Client: Which surface of the target does this binder cover? The target is an RCK N-terminal domain-containing protein from Paenibacillaceae, possibly just one domain of it, and the binder is a 93-residue minibinder.

Target sequence: MNKHENVILVSAPNLRGEQFVRALLHRHIPFAAIVNNEQEYERLLGLGVETIIAVDTSDEGVWPAAPDIGIGRVYLFERSLNQICRYLLICRKWSNNPIYVITEQVRPKLMYRGLGANYVIYASGQDSNFLITDEMTDHESTGEDDTK

Starting binder: MIELRFTDPESAFETLDEIFWEASENHPLSPNFDEQVARAVRQFLEYSGFAARNGLSIVIAFDPRDLSRIELQLVRPDGSEPLLSARLRFERA

Predicted structure:
């Protein structure tokens, strides 16, 4: 039985990622979060995230099963190189849809593209709103009544 | 030959990426270099996971004059003899 619409997947282990999650929640954009530890799980639950996929990244010989939902665009915010590379390997196995890596590092890393990242964004500002595209928000904007 | 010892897997991983970067800048590399990097990263993740589970240190051994070969070793914290080792190899163009 096929999913009709794929869901945005987000890893938000840092403040910039949490800002992105808050923006998605505020705009009522559907998404799922991926976590690999209890602290991040509880933090995202506290933010009001409804769908949280917990994966075990500690055993490199066992691949986490793909979730029952269709995975759309993937946004991975980097806290550590170890974590984001493990997520890249997992997410690339789950889906062929675009994967975005958002890093605060100033130097390019060959690992991201080698592991299947489609886009690497070197964030220099505080605002994650630039990652929200018109495609994500089209339904919301047509129903609002602006001032003349 | 340089040998760098790490107890922190993240620091080892950052150093490995710097070596990949230097290799890509200083030598013509094969068209499948990205695949070779991916294979090396998979092996590093396997070794670093084993090291963390067993309290081992990571050693990265390489020759600055020939960055097409890098050796990854796992050693006891107080030892110098590798318990496990792997050679990360990059084909030249």
């Amino acid at each position: 039985m096929n999913k009709h619409e794929n869901v945005i997947l987000v890893s938000a282990p840092n403040l910039r990622g949490e800002q992105f999650v808050r923006a998605l929640l505020h705009r009522h954009i559907p998404f799922a979060a991926i976590v690999n530890n209890e602290q991040e799980y509880e933090r995202l639950l506290g933010l009001g995230v409804e769908t949280i996929i917990a994966v075990d990244t500690s055993d490199e010989g066992v691949w986490p099963a793909a979730p029952d939902i269709g995975i759309g665009r993937v946004y991975l915010f980097e806290r550590s190189l170890n974590q984001i590379c493990r997520y890249l390997l997992i997410c690339r196995k789950w889906s062929n849809n675009p994967i975005y890596v958002i890093t605060e590092q100033v130097r390019p890393k060959l690992m991201y593209r080698g592991l299947g990242a489609n886009y690497v964004i070197y964030a220099s500002g505080q605002d994650s709103n630039f990652l929200i595209t018109d495609e994500m928000t089209d339904h919301e904007s047509t129903g609002e009544d602006d001032t003349k | 030959m340089i040998e760098l010892r790490f107890t922190d897997p993240e620091s080892a991983f950052e150093t490995l990426d710097e070596i990949f970067w230097e290799a890509s800048e200083n030598h013509p590399l094969s068209p499948n270099f990205d695949e070779q990097v991916a294979r090396a990263v998979r092996q590093f993740l396997e070794y670093s996971g084993f090291a963390a589970r067993n309290g081992l240190s990571i050693v990265i051994a390489f020759d600055p004059r020939d960055l097409s070969r890098i050796e990854l070793q796992l050693v006891r914290p107080d030892g110098s003899e590798p318990l496990l080792s792997a050679r990360l190899r990059f084909e030249r163009a």

Consultant: It covers the target's helical residues L81, N82, C85, R86 and L89, the stretch from P108 to L115, and loop residues around E60. The binder meets them with helix 1, including E10, F13, D17 and F20, and helix 2, including F33, V41 and L45. All structures and outcomes here come from computation, not measurement.

Client: Does F13->L, in helix 1, improve binding, or is it a liability?

Consultant: It's predicted to improve binding, and becomes the running best. Leucine keeps phenylalanine's contacts with target L81, N82 and M111 but gives up C85. Binder L16 now reaches target M111, and binder D34 forms a salt bridge with target R113, though binder D17 loses its bridge to target K109. A smaller hydrophobic side chain may let the helices settle more comfortably.

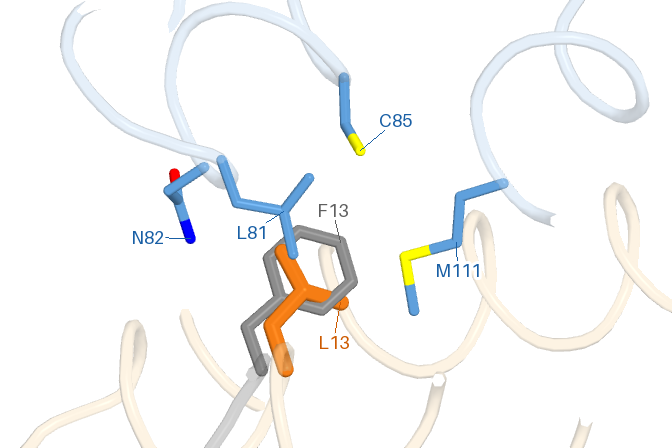
F13->L beside target L81, N82, C85 and M111, with the old side chain gray, the new one orange and target residues blue. Here and below, any dashes link polar atoms that lie close in one sampled model; the text counts only contacts that most of the models share.

Client: Does the F33->L variant show enhanced affinity over the running best?

Consultant: No, predicted affinity is comparable, so F33 stays. Its ring rests against target L110 from helix 2, whereas leucine only grazes that residue. Weakening this contact appears tolerable.

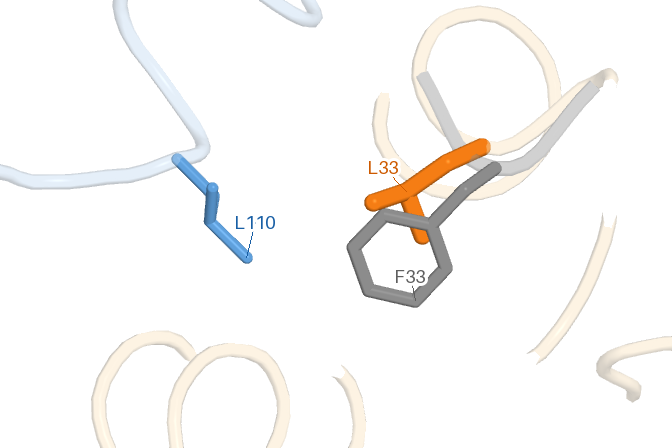
F33->L with target L110.

Client: If D17->E + A38->G were made, would binding suffer?

Consultant: No, predicted binding would actually improve, and both substitutions carry forward. Glutamate keeps aspartate's hydrogen bonds to the backbone of target L110 and M111, and its extra methylene plausibly explains the added packing against L110. Position 38, in helix 2, only brushes target G114 and L115 either way. This variant alone can't divide the credit.

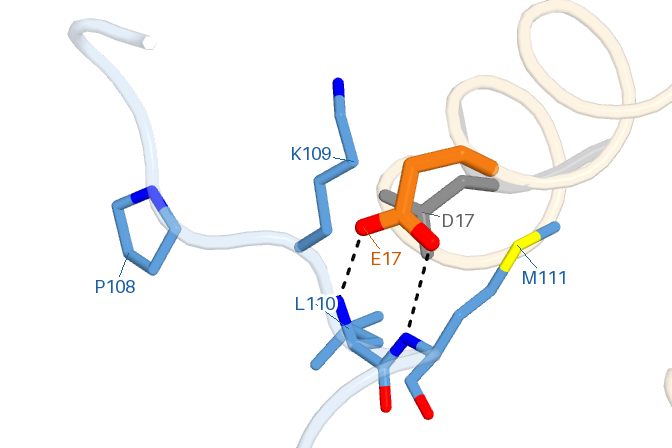
D17->E with target P108, K109, L110 and M111.

Client: Evaluate G38->Y: better binder, worse binder, or equivalent?

Consultant: Equivalent, by prediction, so G38 remains. Tyrosine reaches target L89 and L115, but binder R42 loses its own contact with L89. There seems to be room for a ring, which may simply trade one contact for another.

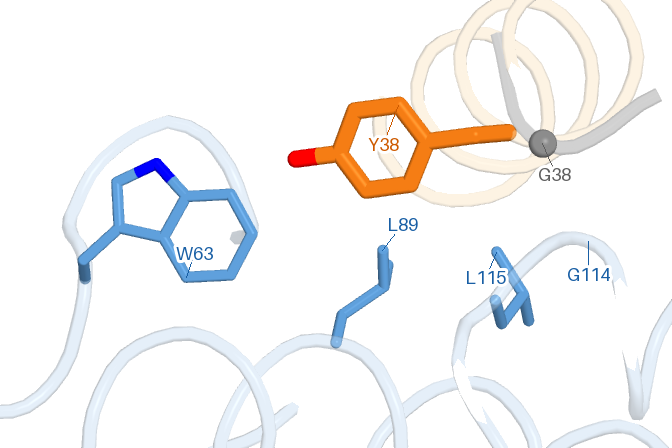
G38->Y with target W63, L89, G114 and L115.

Client: I'm thinking about E17->W. Worth it?

Consultant: Probably not; binding is predicted to fall sharply. Tryptophan touches target L81, R107, M111 and Y112, but the hydrogen bonds to the L110 and M111 backbone disappear. Binder E10 and L13 also lose packing. A bulky ring presumably can't replace a carboxylate that accepts hydrogen bonds from backbone amides.

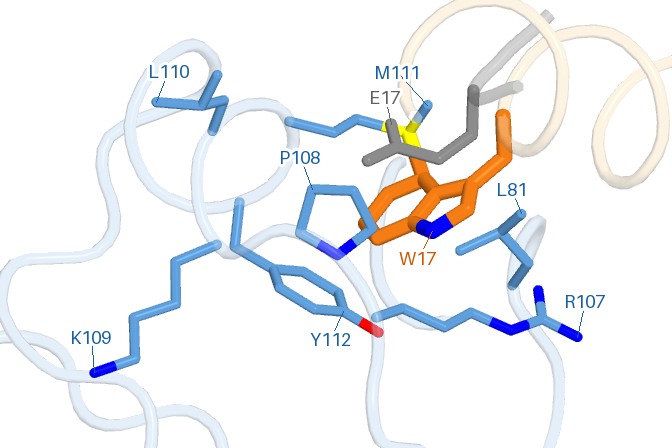
E17->W with target L81 and R107 through Y112.

Client: Does L13->Q + V41->E improve binding, or is it a liability?

Consultant: It's a large predicted liability. Binder L13 and V41 approach target M111 from different helices, with V41 also covering target C85 and L115. In the variant the binder adopts another pose, and neither replacement holds a contact. Burying polar groups on this greasy patch is probably costly, though either substitution could be responsible.

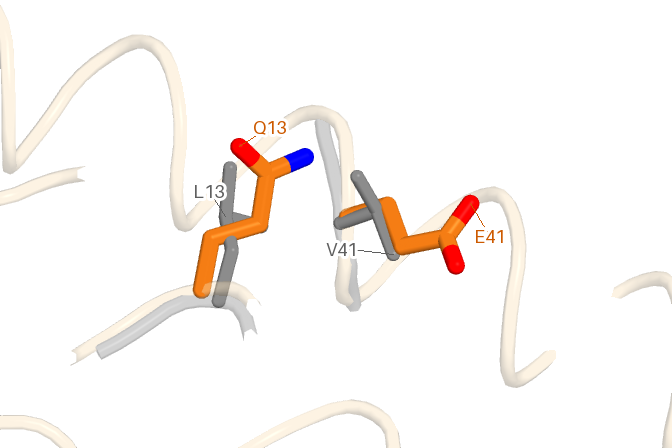
L13->Q + V41->E, with the earlier binder overlaid on the variant's pose and no target residues drawn.

Client: Does V41->I + L45->E show enhanced affinity over the running best?

Consultant: No, predicted affinity is greatly diminished. The pose changes, and both positions lose their hold on the target. Binder L45 ordinarily lies against target C85, R86 and L89, with a backbone hydrogen bond to R86. Putting a charge there is the more drastic change, but crowding by isoleucine can't be excluded.

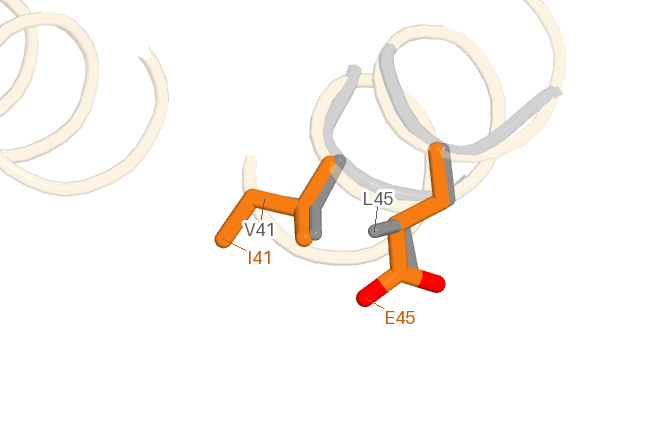
V41->I + L45->E, with the earlier binder overlaid on the variant's pose and no target residues drawn.

Client: If F50->K were made, would binding suffer?

Consultant: No, it's expected to improve, making this the running best. Neither side chain at this helix 2 position makes a lasting target contact. Elsewhere, binder W21 leaves target P108 and binder R53 loses a salt bridge to target E60. The contacts don't explain the gain.

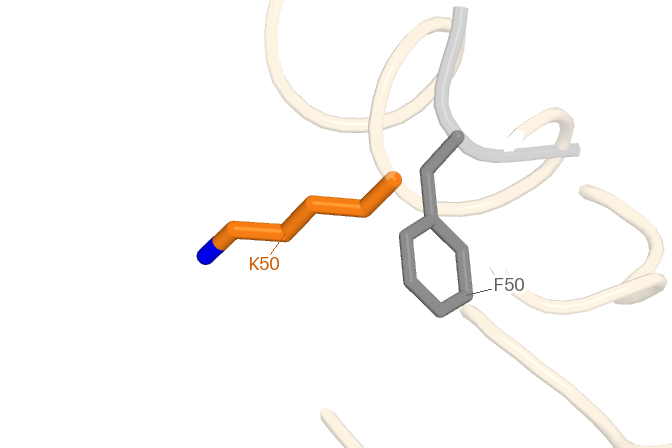
F50->K, with no target residue near enough to draw.

Client: Evaluate E17->W now that K50 is present: better, worse, or equivalent?

Consultant: A much worse binder, by prediction. No reliable pose emerges, so the tryptophan's contacts can't be trusted. Removing the carboxylate that bonds to the backbone of target L110 and M111 is again the likely cause.

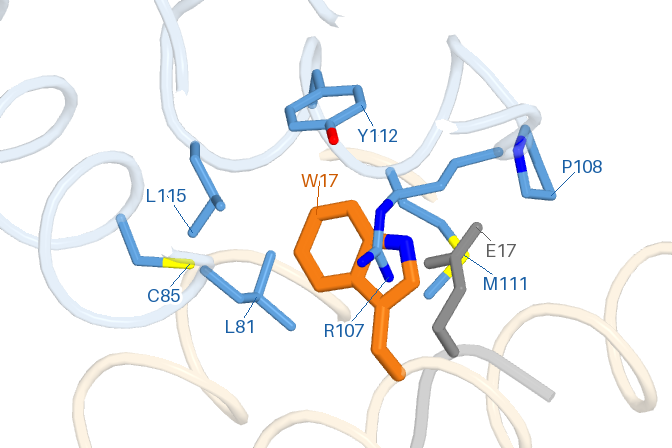
E17->W with target L81, C85, R107, P108, M111, Y112 and L115.

Client: I'm thinking about E10->A + R42->I. Worth it?

Consultant: Probably not; a steep fall in binding is predicted, with no dependable pose. Binder E10 hydrogen-bonds to the backbone of target L81 and N82, which alanine's side chain cannot do. Binder R42, in helix 2, lies against target L89. Losing the hydrogen bonds is a plausible cause, but the two effects aren't separated.

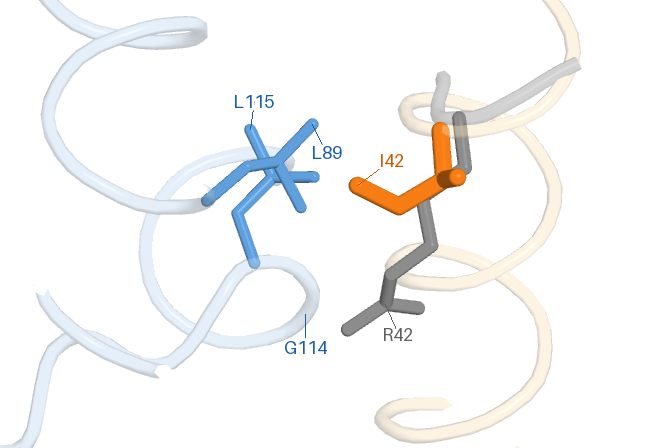
R42->I with target L89, G114 and L115, the variant overlaid on the earlier pose.

Client: Does E17->D improve binding, or is it a liability?

Consultant: It's a predicted liability. Aspartate preserves both backbone hydrogen bonds but packs against target M111 instead of L110, and binder D34 loses its salt bridge to target R113. This isolates position 17, suggesting that glutamate's length matters and contributed to the earlier paired gain.

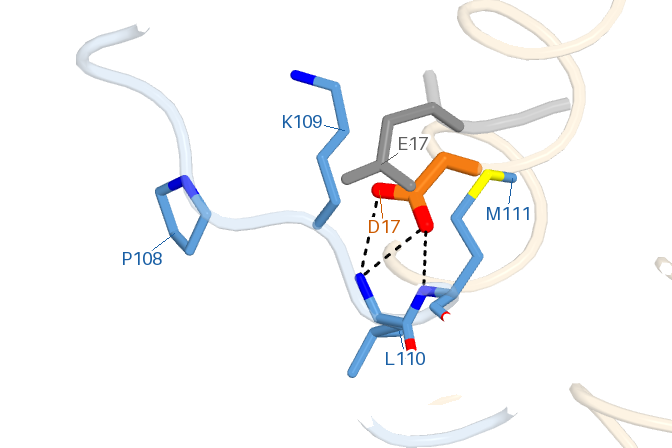
E17->D with target P108, K109, L110 and M111.

Client: Does E18->T + R53->P show enhanced affinity over the running best?

Consultant: No, predicted affinity is diminished. Two salt bridges vanish: binder E18 to target R107, and binder R53 to target D59. Neither replacement keeps a target contact, and proline may also disturb helix 2. Any of these could contribute.

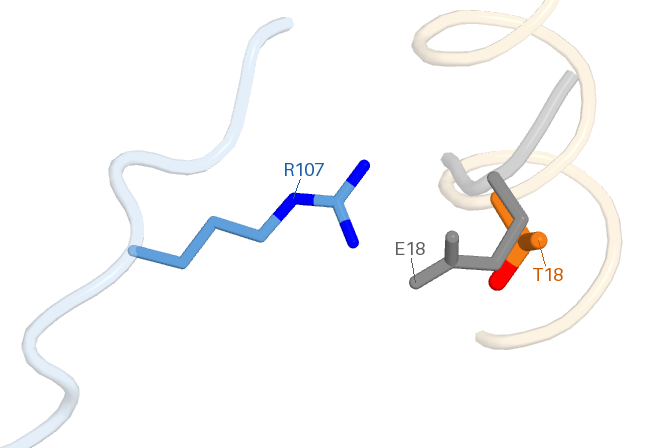
E18->T with target R107.

Client: If E10->D + L29->P were made, would binding suffer?

Consultant: No, the prediction is that it improves, and both join the running best. Aspartate retains the hydrogen bonds to the backbone of target L81 and N82, while packing on S80 but no longer L81. Binder P9 now meets target N82, perhaps because the shorter acid draws helix 1 closer. Position 29 sits in a loop with no stable target contact before or after, though proline might stiffen that loop. Neither earns the credit alone. The gain comes despite binder E18 losing its bridge to target R107.

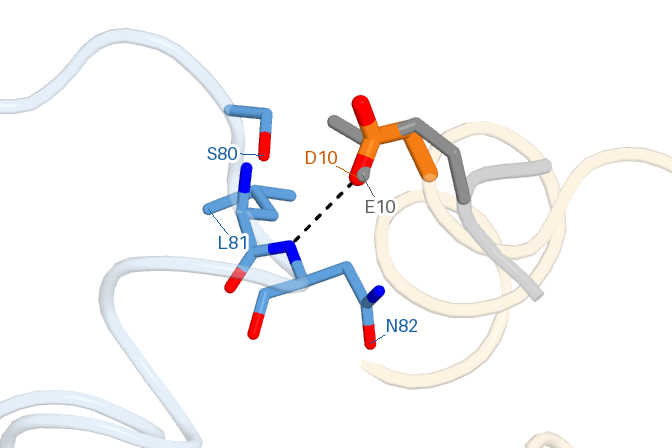
E10->D with target S80, L81 and N82.

Client: Evaluate E17->D + D34->R: better, worse, or equivalent?

Consultant: Far worse, according to the prediction. Aspartate at 17 keeps the backbone bonds and gains a salt bridge to target R107, but stops packing on L110. At 34, in helix 2, arginine replaces the acid paired with target R113 and scarcely contacts it. Since E17->D alone cost less in an earlier design, the charge reversal probably adds to the damage.

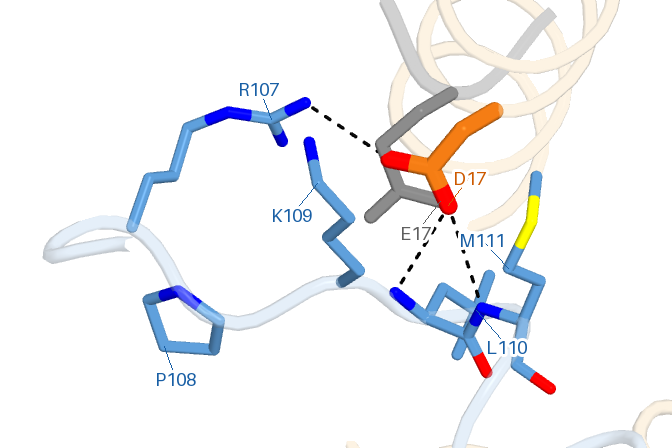
E17->D with target R107, P108, K109, L110 and M111.

Client: I'm thinking about F33->I + D34->N. Worth it?

Consultant: Probably not; predicted binding drops a long way. Isoleucine loses target L110, and neutral asparagine touches target R113 and G114 without the salt bridge. Binder D10 also loses its hydrogen bond to target L81. The missing charge and the β-branched side chain at 33 are both suspects.

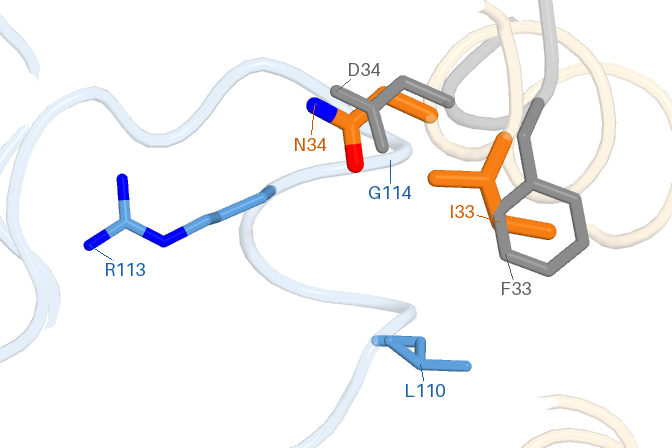
F33->I + D34->N with target L110, R113 and G114.

Client: Does F20->V improve binding, or is it a liability?

Consultant: It's a major predicted liability. From helix 1, phenylalanine spans target L110 and M111, while valine reaches only L110. Farther along, binder P9 loses target N82 and binder D10 loses its bond to target L81. New contacts with target R107 don't compensate. The large ring probably helps seat the whole helix.

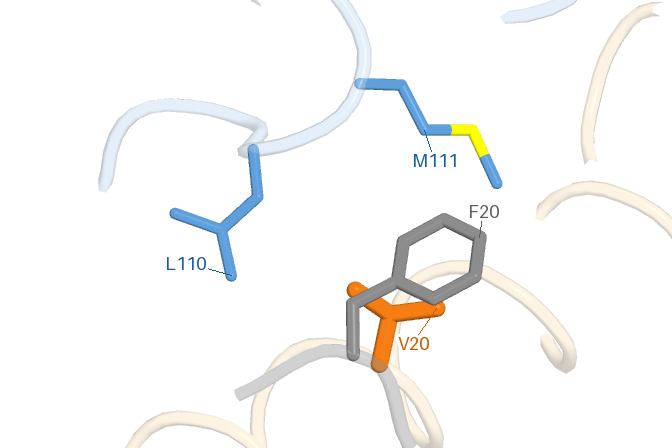
F20->V with target L110 and M111.

Client: Does F33->V + R53->H show enhanced affinity over the running best?

Consultant: No, modelled affinity is much diminished. Valine loses target L110, as does binder F20. Position 53 is only marginally in contact with target D59 before and after, which points tentatively toward 33. Leucine was tolerated there, so valine may be too short or poorly shaped, though it isn't isolated.

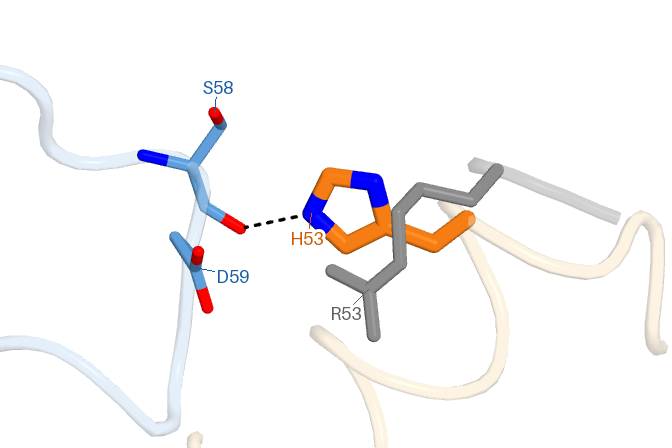
R53->H with target S58 and D59.

Client: If D10->Y + R42->F were made, would binding suffer?

Consultant: Yes, predicted binding would suffer badly, and no trustworthy pose remains. Tyrosine removes the carboxylate bonded to the backbone of target L81 and N82. Phenylalanine can't form the salt bridge that binder R42 now makes with target E60. Either loss, or the bulk of the rings, could be responsible.

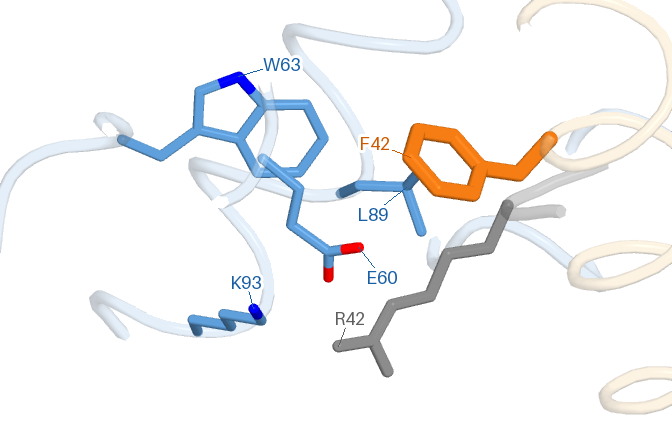
R42->F with target E60, W63, L89 and K93.

Client: Which design comes out best overall?

Consultant: The one carrying E10->D + F13->L + D17->E + L29->P + A38->G + F50->K. It's predicted to bind far better than the start, with a confidently modelled interface.

Final binder: MIELRFTDPDSALETLEEIFWEASENHPPSPNFDEQVGRAVRQFLEYSGKAARNGLSIVIAFDPRDLSRIELQLVRPDGSEPLLSARLRFERA

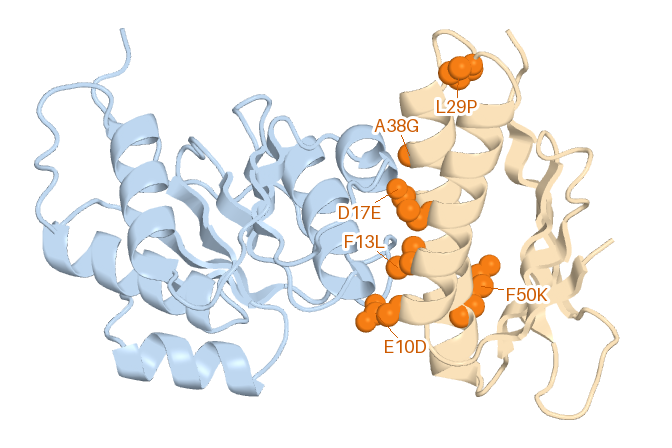
The final complex, with the target pale blue, the binder pale orange and side chains that differ from the start as orange spheres.

Client: So what does this target want from a binder?

Consultant: The predictions favor a hydrophobic center flanked by acids that bond to the target's backbone. Binder L13, F20, V37 and V41 surround target M111, with leucine preferred to phenylalanine at 13 and a large ring preferred to valine at 20. L45 extends the cover to target C85 and R86, and phenylalanine or leucine suits 33, beside target L110.

Glutamate is favored at binder position 17, facing the backbone of target L110 and M111, and an acid at 10, facing that of L81 and N82. The best design has aspartate at 10. It also keeps D34 against target R113 and R42 against target E60, although the evidence at these three positions comes from paired substitutions.

The predictions argue most directly against tryptophan or aspartate at 17 and valine at 20. More tentatively, they disfavor polar residues at 13, 41 and 45, β-branched ones at 33, and removing the charges at 10, 34 and 42. Extra contacts, as with tyrosine at 38, don't by themselves raise predicted binding.